# Side-chain replacements in a nanobody designed against a *Glaciecola* phosphate-binding protein

The target was the phosphate ABC transporter substrate-binding protein of *Glaciecola* sp., possibly a single domain of it.

Target sequence: MPLVLAVHQDNEISSLDKKDVIDIYMGRYSTFPNGQIAKPVDFPTNSIERTTFYQALVGKTERKINAYWSRLLFSGRATPPLEASSKQAVIDLLGESTLIYIHKGDITKEMKIVYQL

Starting nanobody (numbered sequentially, like the target, rather than by an antibody scheme): QVQLVESGGGLVQAGGSLRLSCAASGITFSNKLMAWYRQDPGKQRALVARIYNEYIIDYDDSVKGRFTISRDNAKNTVHLQMNSLKPEDTAVYYCNALLLYEGENYWGQGTQVTVSS

Folding the sequences together gives this model.
């Protein structure tokens, strides 16, 4: 089942391209393209959703993503995505500023798909 | 109101071990970096260890291999296991929370660690 990127239905953003998703999740930009704050959410470490997401998005293992963030976070260059404790926590963190990834079959009425992996 | 309360300090002989604990309250839905610092009288606080999650951890070179930082998100606590203690580890140890999105730092009151030769 494919992963999709979603925002809250009330978010003004209706679509993102792959570069936008990479820029937000890898900490290059703290905003959506319209200038609004973007707060990316990650699934728990070692979850199938997280492993699948980073492989599809940037072709990297989770270990390489952890190494990337160790460098950027501790040098003060960027803030990692907010790590959720479960799939339900990802759903519960959905707000006007958040960007999540999730399996298409788990999309709720409060979510709007903005990119398909 | 964010509060950090340290415990576990005390007097120990060189080569011994101590385990410091820090209980955090008043932090909800926060992307945070937890840390231990230590301070000798008349000197600036120095970083000992920082933890974002179990895979993203930083240690000062002087404590690598002897100290282990860990975090229990369910109990909202952070710990510092200090092994093979040396007299130069004698200091007041402070728990620190950096709320990454807010840019706010919070500090505990400190706990004294004294290592006798």
């Amino acid at each position: 089942m494919p992963l999709v990127l979603a925002v809250h239905q009330d978010n003004e953003i209706s679509s993102l391209d792959k570069k936008d998703v990479i820029d937000i999740y890898m900490g290059r930009y703290s905003t959506f393209p319209n200038g609004q704050i973007a707060k990316p959410v990650d699934f728990p470490t070692n979850s199938i959703e997280r492993t699948t997401f980073y492989q599809a998005l940037v072709g990297k293992t989770e270990r390489k993503i952890n190494a990337y963030w160790s460098r950027l976070l501790f040098s003060g260059r960027a803030t990692p995505p907010l790590e959720a404790s479960s799939k339900q926590a990802v759903i519960d963190l959905l707000g006007e500023s958040t960007l999540i990834y999730i399996h298409k079959g788990d999309i709720t009425k409060e979510m709007k798909i903005v990119y398909q992996l | 109101q964010v509060q950090l309360v340290e415990s576990g300090g005390g007097l120990v002989q060189a080569g011994g071990s101590l385990r410091l604990s820090c209980a955090a309250s008043g932090i909800t839905f926060s992307n945070k970096l937890m840390a231990w610092y230590r301070q000798d009288p008349g000197k600036q606080r120095a970083l000992v260890a920082r933890i974002y999650n179990e895979y993203i951890i930083d240690y000062d070179d002087s404590v690598k291999g002897r100290f282990t930082i860990s975090r229990d998100n369910a109990k909202n606590t952070v710990h510092l296991q200090m092994n093979s203690l040396k007299p130069e580890d004698t200091a007041v140890y402070y728990c620190n929370a950096l709320l990454l999105y807010e840019g706010e730092n919070y500090w505990g009151q400190g706990t004294q660690v004294t290592v006798s030769s």

All structures and binding outcomes described here were predicted by computation, and none was measured.

## 1. N53→H

The first trial made the replacement N53→H in CDR2 of the nanobody, where the asparagine formed a hydrogen bond with the target loop residue E83. Relative to the starting sequence, the change was predicted to be highly damaging, and the variant could not be placed reliably on the target. Histidine can also donate a hydrogen bond, but its larger, rigid ring may have been unable to do so from the same position. The starting sequence remained the working design.

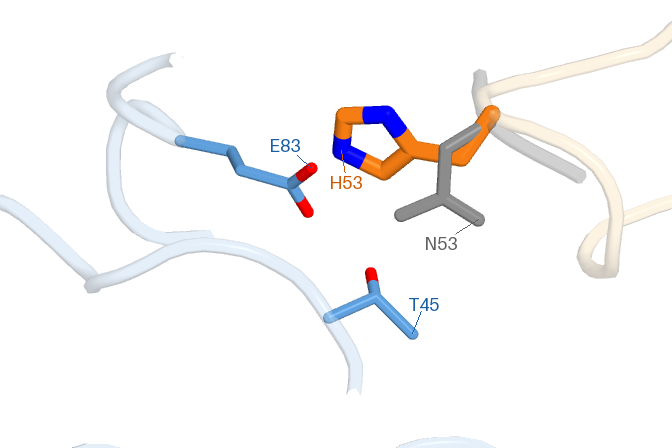
N53→H beside target residues T45 and E83, with the old side chain in gray, the new one in orange and the target's residues in blue. These views use one predicted model apiece and draw its polar contacts as dashes; only those that persist from model to model count as bonds in the text.

## 2. I56→K

I56, also in CDR2, rested against S70 and F74 on a target helix. Its replacement, I56→K, was predicted to be severely damaging and was discarded. No dependable binding arrangement emerged. Lysine probably suited the site poorly because it brought a charge, which is costly to remove from water, to a largely nonpolar surface.

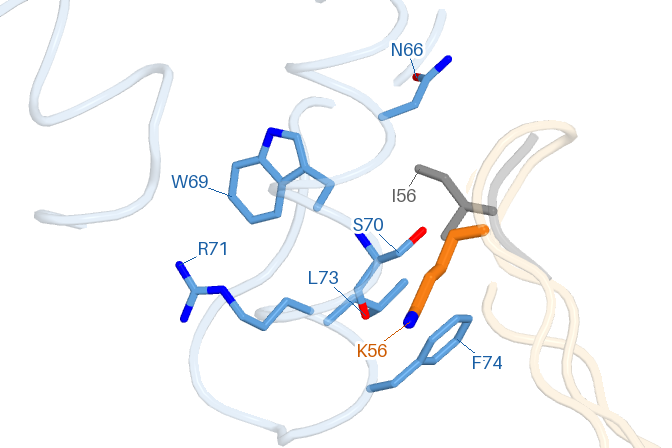
I56→K near target residues N66, W69, S70, L73 and F74, with the variant superimposed on the earlier design's pose.

## 3. I56→L

The same isoleucine, lying against the target's S70 and F74, next underwent the replacement I56→L. This was predicted to be advantageous, and the variant became the working design. Leucine kept both contacts and also reached N66 and W69, a turn earlier on the target helix. The two side chains are equally large, but leucine branches farther from the backbone, which probably let it spread more fully along the helix face.

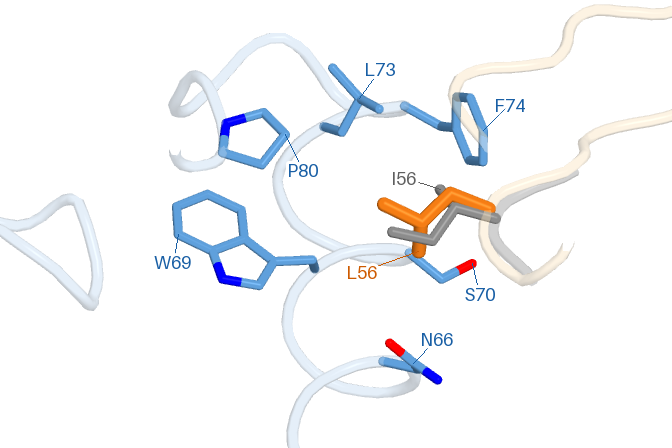
I56→L with target residues N66, W69, S70, L73, F74 and P80.

## 4. S30→I + R50→W

This trial combined S30→I + R50→W. S30 in CDR1 had no lasting contact with the target, whereas R50 in CDR2 lay against the target's F74 and hydrogen-bonded to its backbone. Together the replacements were predicted to be very damaging, and neither was kept. The position of the nanobody became uncertain. A rigid tryptophan may have been unable to reproduce arginine's reach to the backbone, although an effect of I30 on CDR1 could not be excluded.

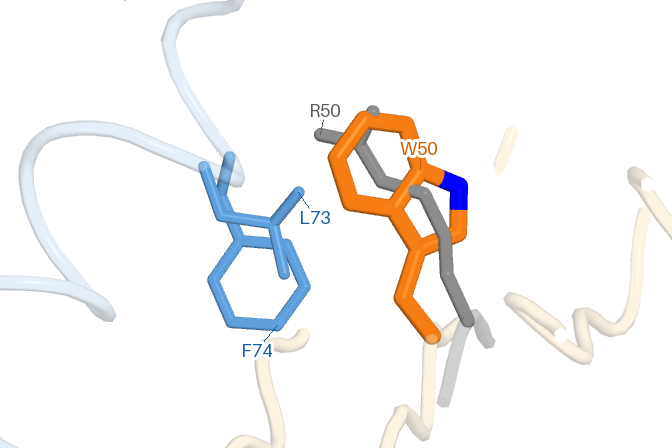
R50→W next to target residues L73 and F74.

## 5. M34→L + Y52→F

In M34→L + Y52→F, the first replacement affected a CDR1 residue without steady target contact. The second affected a CDR2 tyrosine that touched the target's L73 and P80 and formed a hydrogen bond with the backbone of P81. The pair was predicted to be strongly advantageous, and both entered the working design.

F52 retained the contacts with L73 and P80 but, lacking a hydroxyl, lost the hydrogen bond, while L34 stayed out of the interface. A wholly nonpolar ring may have suited the leucine and proline better, or L34 may have helped to support the binding loops from within. The gain could not be assigned to either replacement alone.

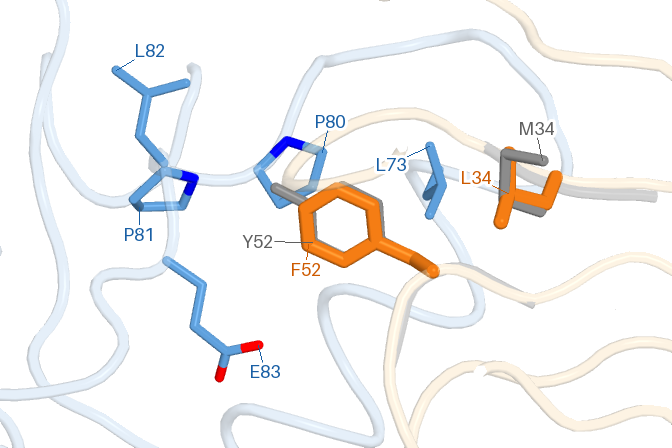
M34→L + Y52→F, shown with target residues L73, P80, P81, L82 and E83.

## 6. F52→R + Y101→L

Two aromatic residues were exchanged in F52→R + Y101→L. F52 sat against the target's L73 and P80, while Y101 in CDR3 touched K39, T79 and L82 and hydrogen-bonded to the backbone of P80. The combination was predicted to be highly damaging, leaving the working design unchanged. The modelling found no trustworthy placement for it. Arginine would have put a charge against nonpolar residues, and leucine has no side-chain donor for the P80 backbone, so either could have been responsible.

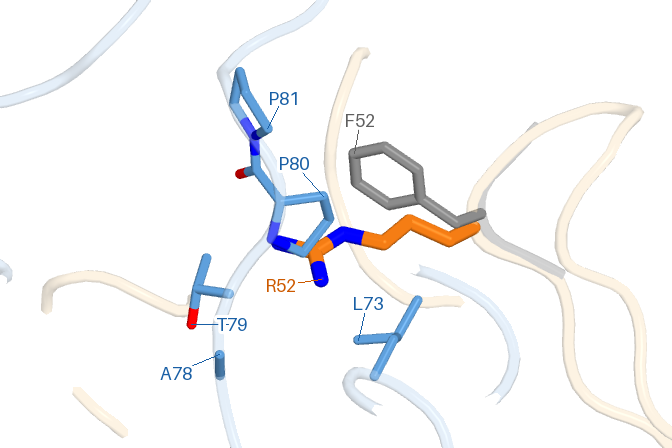
F52→R near target residues L73, T79, P80 and P81, with the variant overlaid on the earlier design's pose.

## 7. K32→R

K32→R altered a CDR1 lysine that made no persistent contact with the target. The replacement was predicted to be tolerated, with essentially no change, and was not carried forward. Arginine likewise stayed clear of the target. Elsewhere, the nanobody's E102 gained a salt bridge with the target's K39, and its L33 lost contact with the target's L73. The neutral result was consistent with an exchange of like charges outside the interface.

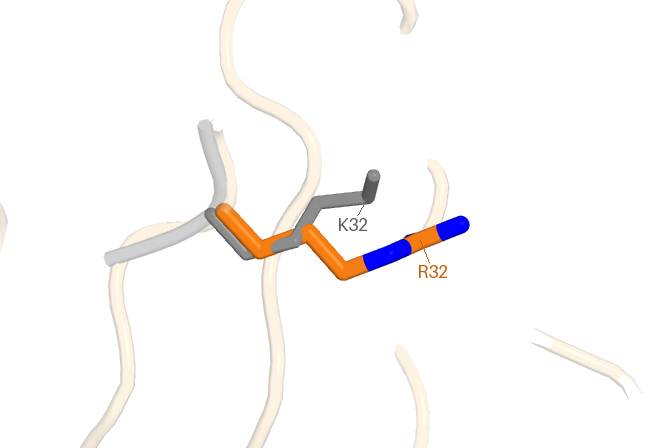
K32→R, with no target residue near enough to be drawn.

## 8. Y55→Q

Y55 in CDR2 lay against the target's loop residues T45 and N46 and its helical N66, and formed a hydrogen bond with N46. Exchanging it in Y55→Q was predicted to be severely damaging, so tyrosine was retained. Glutamine made no lasting target contact, the nanobody shifted, and its Y101 lost contact with the target's K39. Although glutamine can form hydrogen bonds, it apparently could not replace a broad ring that spanned loop and helix while holding a polar group in place.

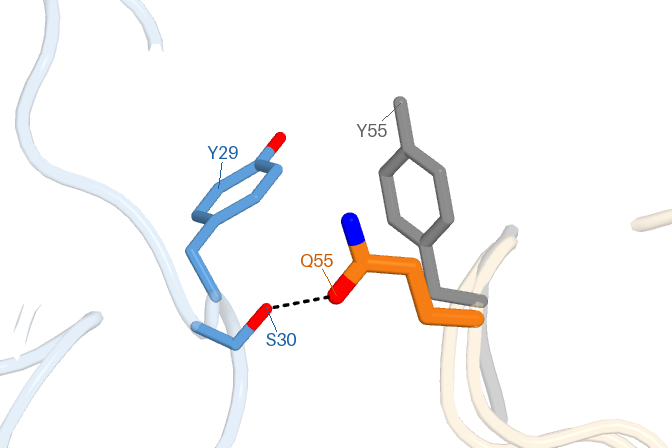
Y55→Q with target residues Y29 and S30, the old binder being superimposed on the new pose.

## 9. L56→I

L56→I restored the original residue at position 56, where leucine touched the target's N66, W69, S70 and F74. The reversion was predicted to be damaging and was not adopted. Isoleucine reached only N66 and F74. The nanobody's F52 and N53 gained close contact with the target's E83, while Y101 lost its contact with K39. As in trial 3, leucine covered more of the helix, which suggested that the position of the branch mattered as well as hydrophobicity.

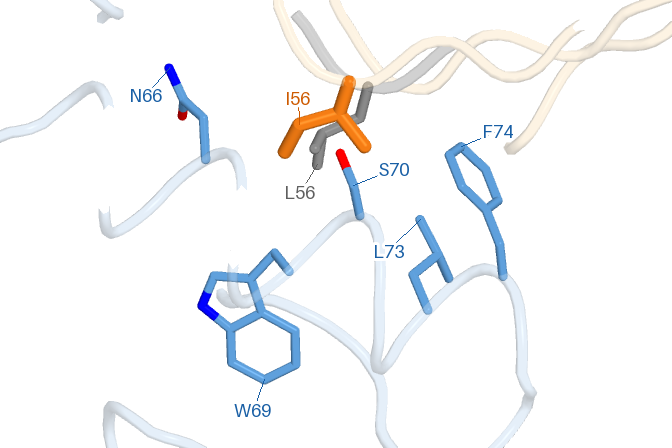
L56→I alongside target residues N66, W69, S70, L73 and F74.

## 10. Y101→M

The replacement Y101→M removed the CDR3 tyrosine that contacted the target's K39, T79 and L82 and hydrogen-bonded to the P80 backbone. It was predicted to be very damaging, and the working design stood. The nanobody adopted a different pose, in which M101 touched the target's K60, K64, I65 and Y68 and used its own backbone to hydrogen-bond with R71. Methionine has no side-chain donor, so losing the link to P80 may have undermined the original arrangement.

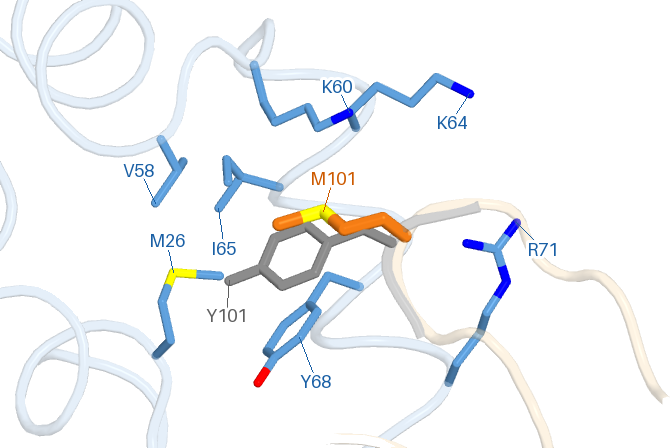
Y101→M among target residues K60, K64, I65, Y68 and R71, with the old binder overlaid on the new pose.

## 11. Y101→R

Y101→R replaced the same tyrosine, with its contacts to the target's K39, T79 and L82 and its hydrogen bond to the P80 backbone. This replacement was predicted to be advantageous and joined the working design. Arginine preserved the T79 contact and the hydrogen bond but no longer touched K39 or L82. The nanobody's L56 additionally reached the target's L73.

A long side chain ending in a hydrogen-bond donor was common to tyrosine and arginine and absent from methionine and leucine, which pointed to the P80 bond as the important feature. The contacts did not clearly explain why arginine surpassed tyrosine.

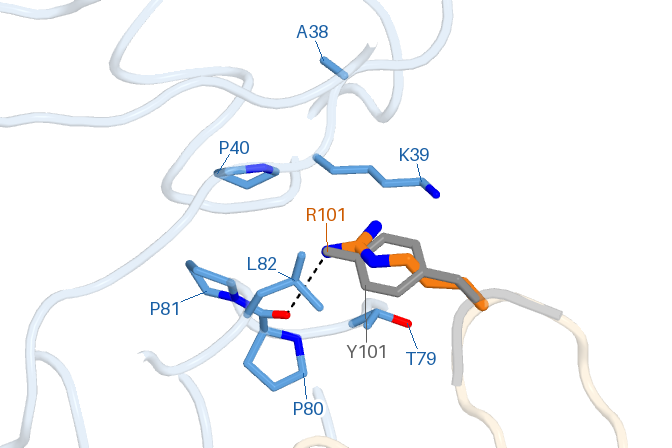
Y101→R with target residues K39, P40, T79, P80, P81 and L82.

## 12. F52→Y + L100→F

F52→Y + L100→F changed two residues that met the target's L73. F52 also touched P80, and L100 in CDR3 also touched T79. The pair was predicted to be highly damaging, and both replacements were dropped. No convincing pose was obtained. Enlarging both side chains may have crowded the region around L73, but tyrosine had been accommodated at position 52 in earlier designs, and this trial could not apportion the loss.

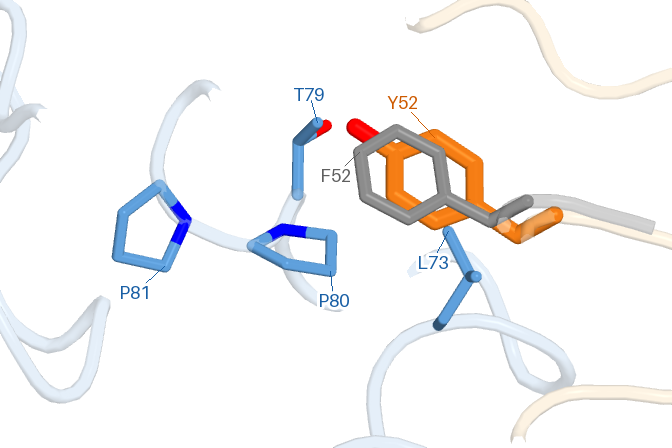
F52→Y near target residues L73, T79, P80 and P81.

## 13. L33→R

L33 in CDR1 rested against the target's L73 before the replacement L33→R. The substitution was predicted to be severely damaging, and leucine stayed. The variant could not be positioned with any certainty. Arginine's length and charge were probably a poor match for the hydrophobic patch formed by the target's L73 and F74.

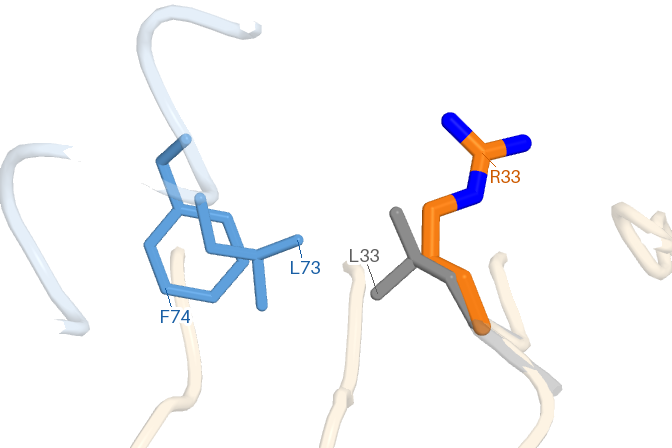
L33→R beside target residues L73 and F74, with the variant placed in the earlier design's pose.

## 14. E54→T + D58→Y

Both replacements in E54→T + D58→Y lay in CDR2. E54 only grazed the target's T45 and N46, and D58 touched its F74. Jointly they were predicted to be very damaging and were not retained.

T54 had no steady target contact, while Y58 met both L73 and F74 in a shifted pose. The nanobody's L47 gained contact with the target's F74, and R50 moved off the side of F74 to touch L73 and hydrogen-bond with its backbone. The nanobody's F52 lost the target's L73, and Y55 lost N66. The bulky tyrosine may have displaced the nanobody from a better fit, though the part played by T54 remained unresolved.

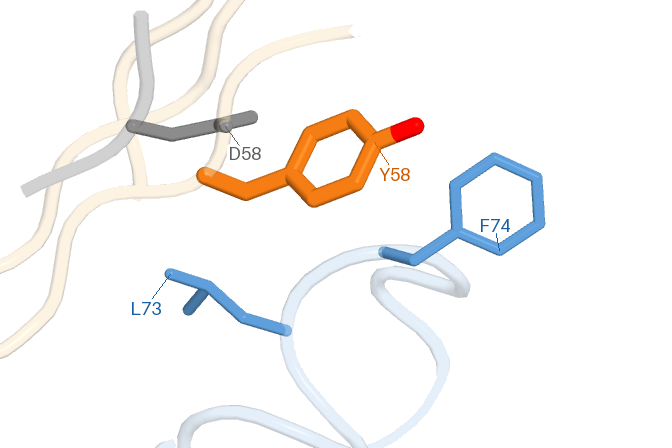
D58→Y next to target residues L73 and F74.

## 15. L33→V

L33→V shortened the CDR1 leucine that touched the target's L73. Although chemically conservative, it was predicted to be highly damaging and was set aside. The modelling again settled on no reliable pose. Valine may have been too short to reach the helix. Taken with the arginine variant, this suggested that position 33 required both nonpolar character and a suitable length.

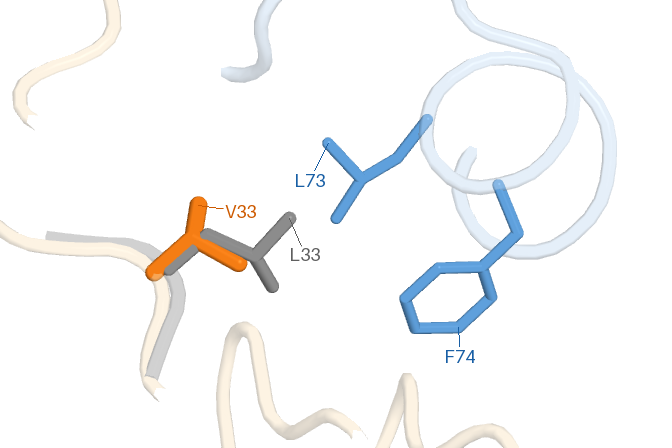
L33→V near target residues L73 and F74, with the variant superimposed on the earlier design's pose.

## 16. L100→F

L100→F was here made alone, at the CDR3 leucine that contacted the target's L73 and T79. It was predicted to be severely damaging, so the working design kept leucine. Phenylalanine touched the same target residues, but the neighbouring R101 lost both its T79 contact and its hydrogen bond to the P80 backbone. The larger ring probably disturbed the seating of CDR3. This replacement could therefore have accounted for much of the loss in trial 12.

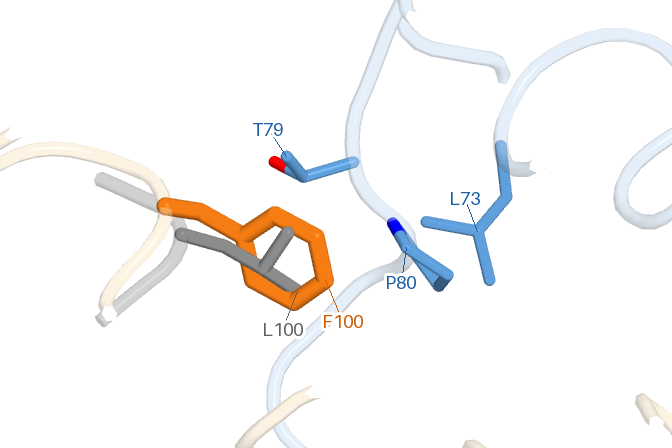
L100→F with target residues L73, T79 and P80.

## The resulting design and the target's preferences

The best design carried M34→L + Y52→F + I56→L + Y101→R. It was predicted to bind far better than the starting nanobody, and its interface was modelled with confidence.

Final sequence: QVQLVESGGGLVQAGGSLRLSCAASGITFSNKLLAWYRQDPGKQRALVARIFNEYLIDYDDSVKGRFTISRDNAKNTVHLQMNSLKPEDTAVYYCNALLLREGENYWGQGTQVTVSS

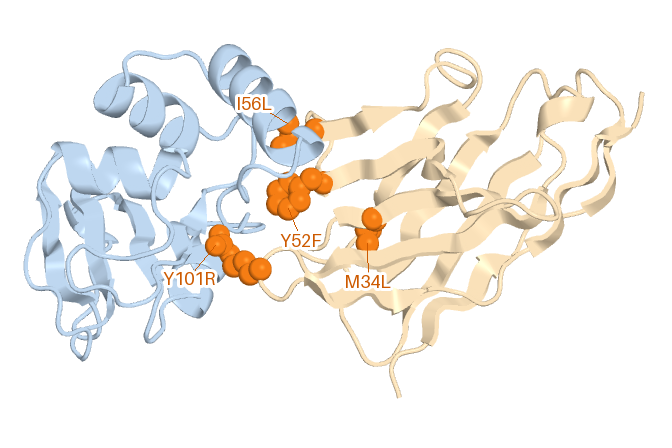
The whole final complex, with the target in pale blue, the nanobody in pale orange and the side chains that differ from the start as orange spheres.

The predictions favored closely fitted nonpolar side chains around the target's L73 and F74. Leucine was preferred at nanobody positions 33, 56 and 100, with L56 extending along the helix to N66 and W69. Phenylalanine at 52, between L73 and P80, was favored in combination with L34. R50 and D58 also met F74, although neither was varied alone.

Around this core, the predictions favored well-placed hydrogen-bonding groups: asparagine at 53 for the target's E83, tyrosine at 55 for N46, and arginine, ahead of tyrosine, at 101 for the P80 backbone. They argued against positive charge at 33 or 56, a shorter side chain at 33, a larger ring at 100, histidine at 53, and loss of the ring at 55 or the donor at 101. Even replacements within a chemical class were disfavored when their size or branching did not fit the site.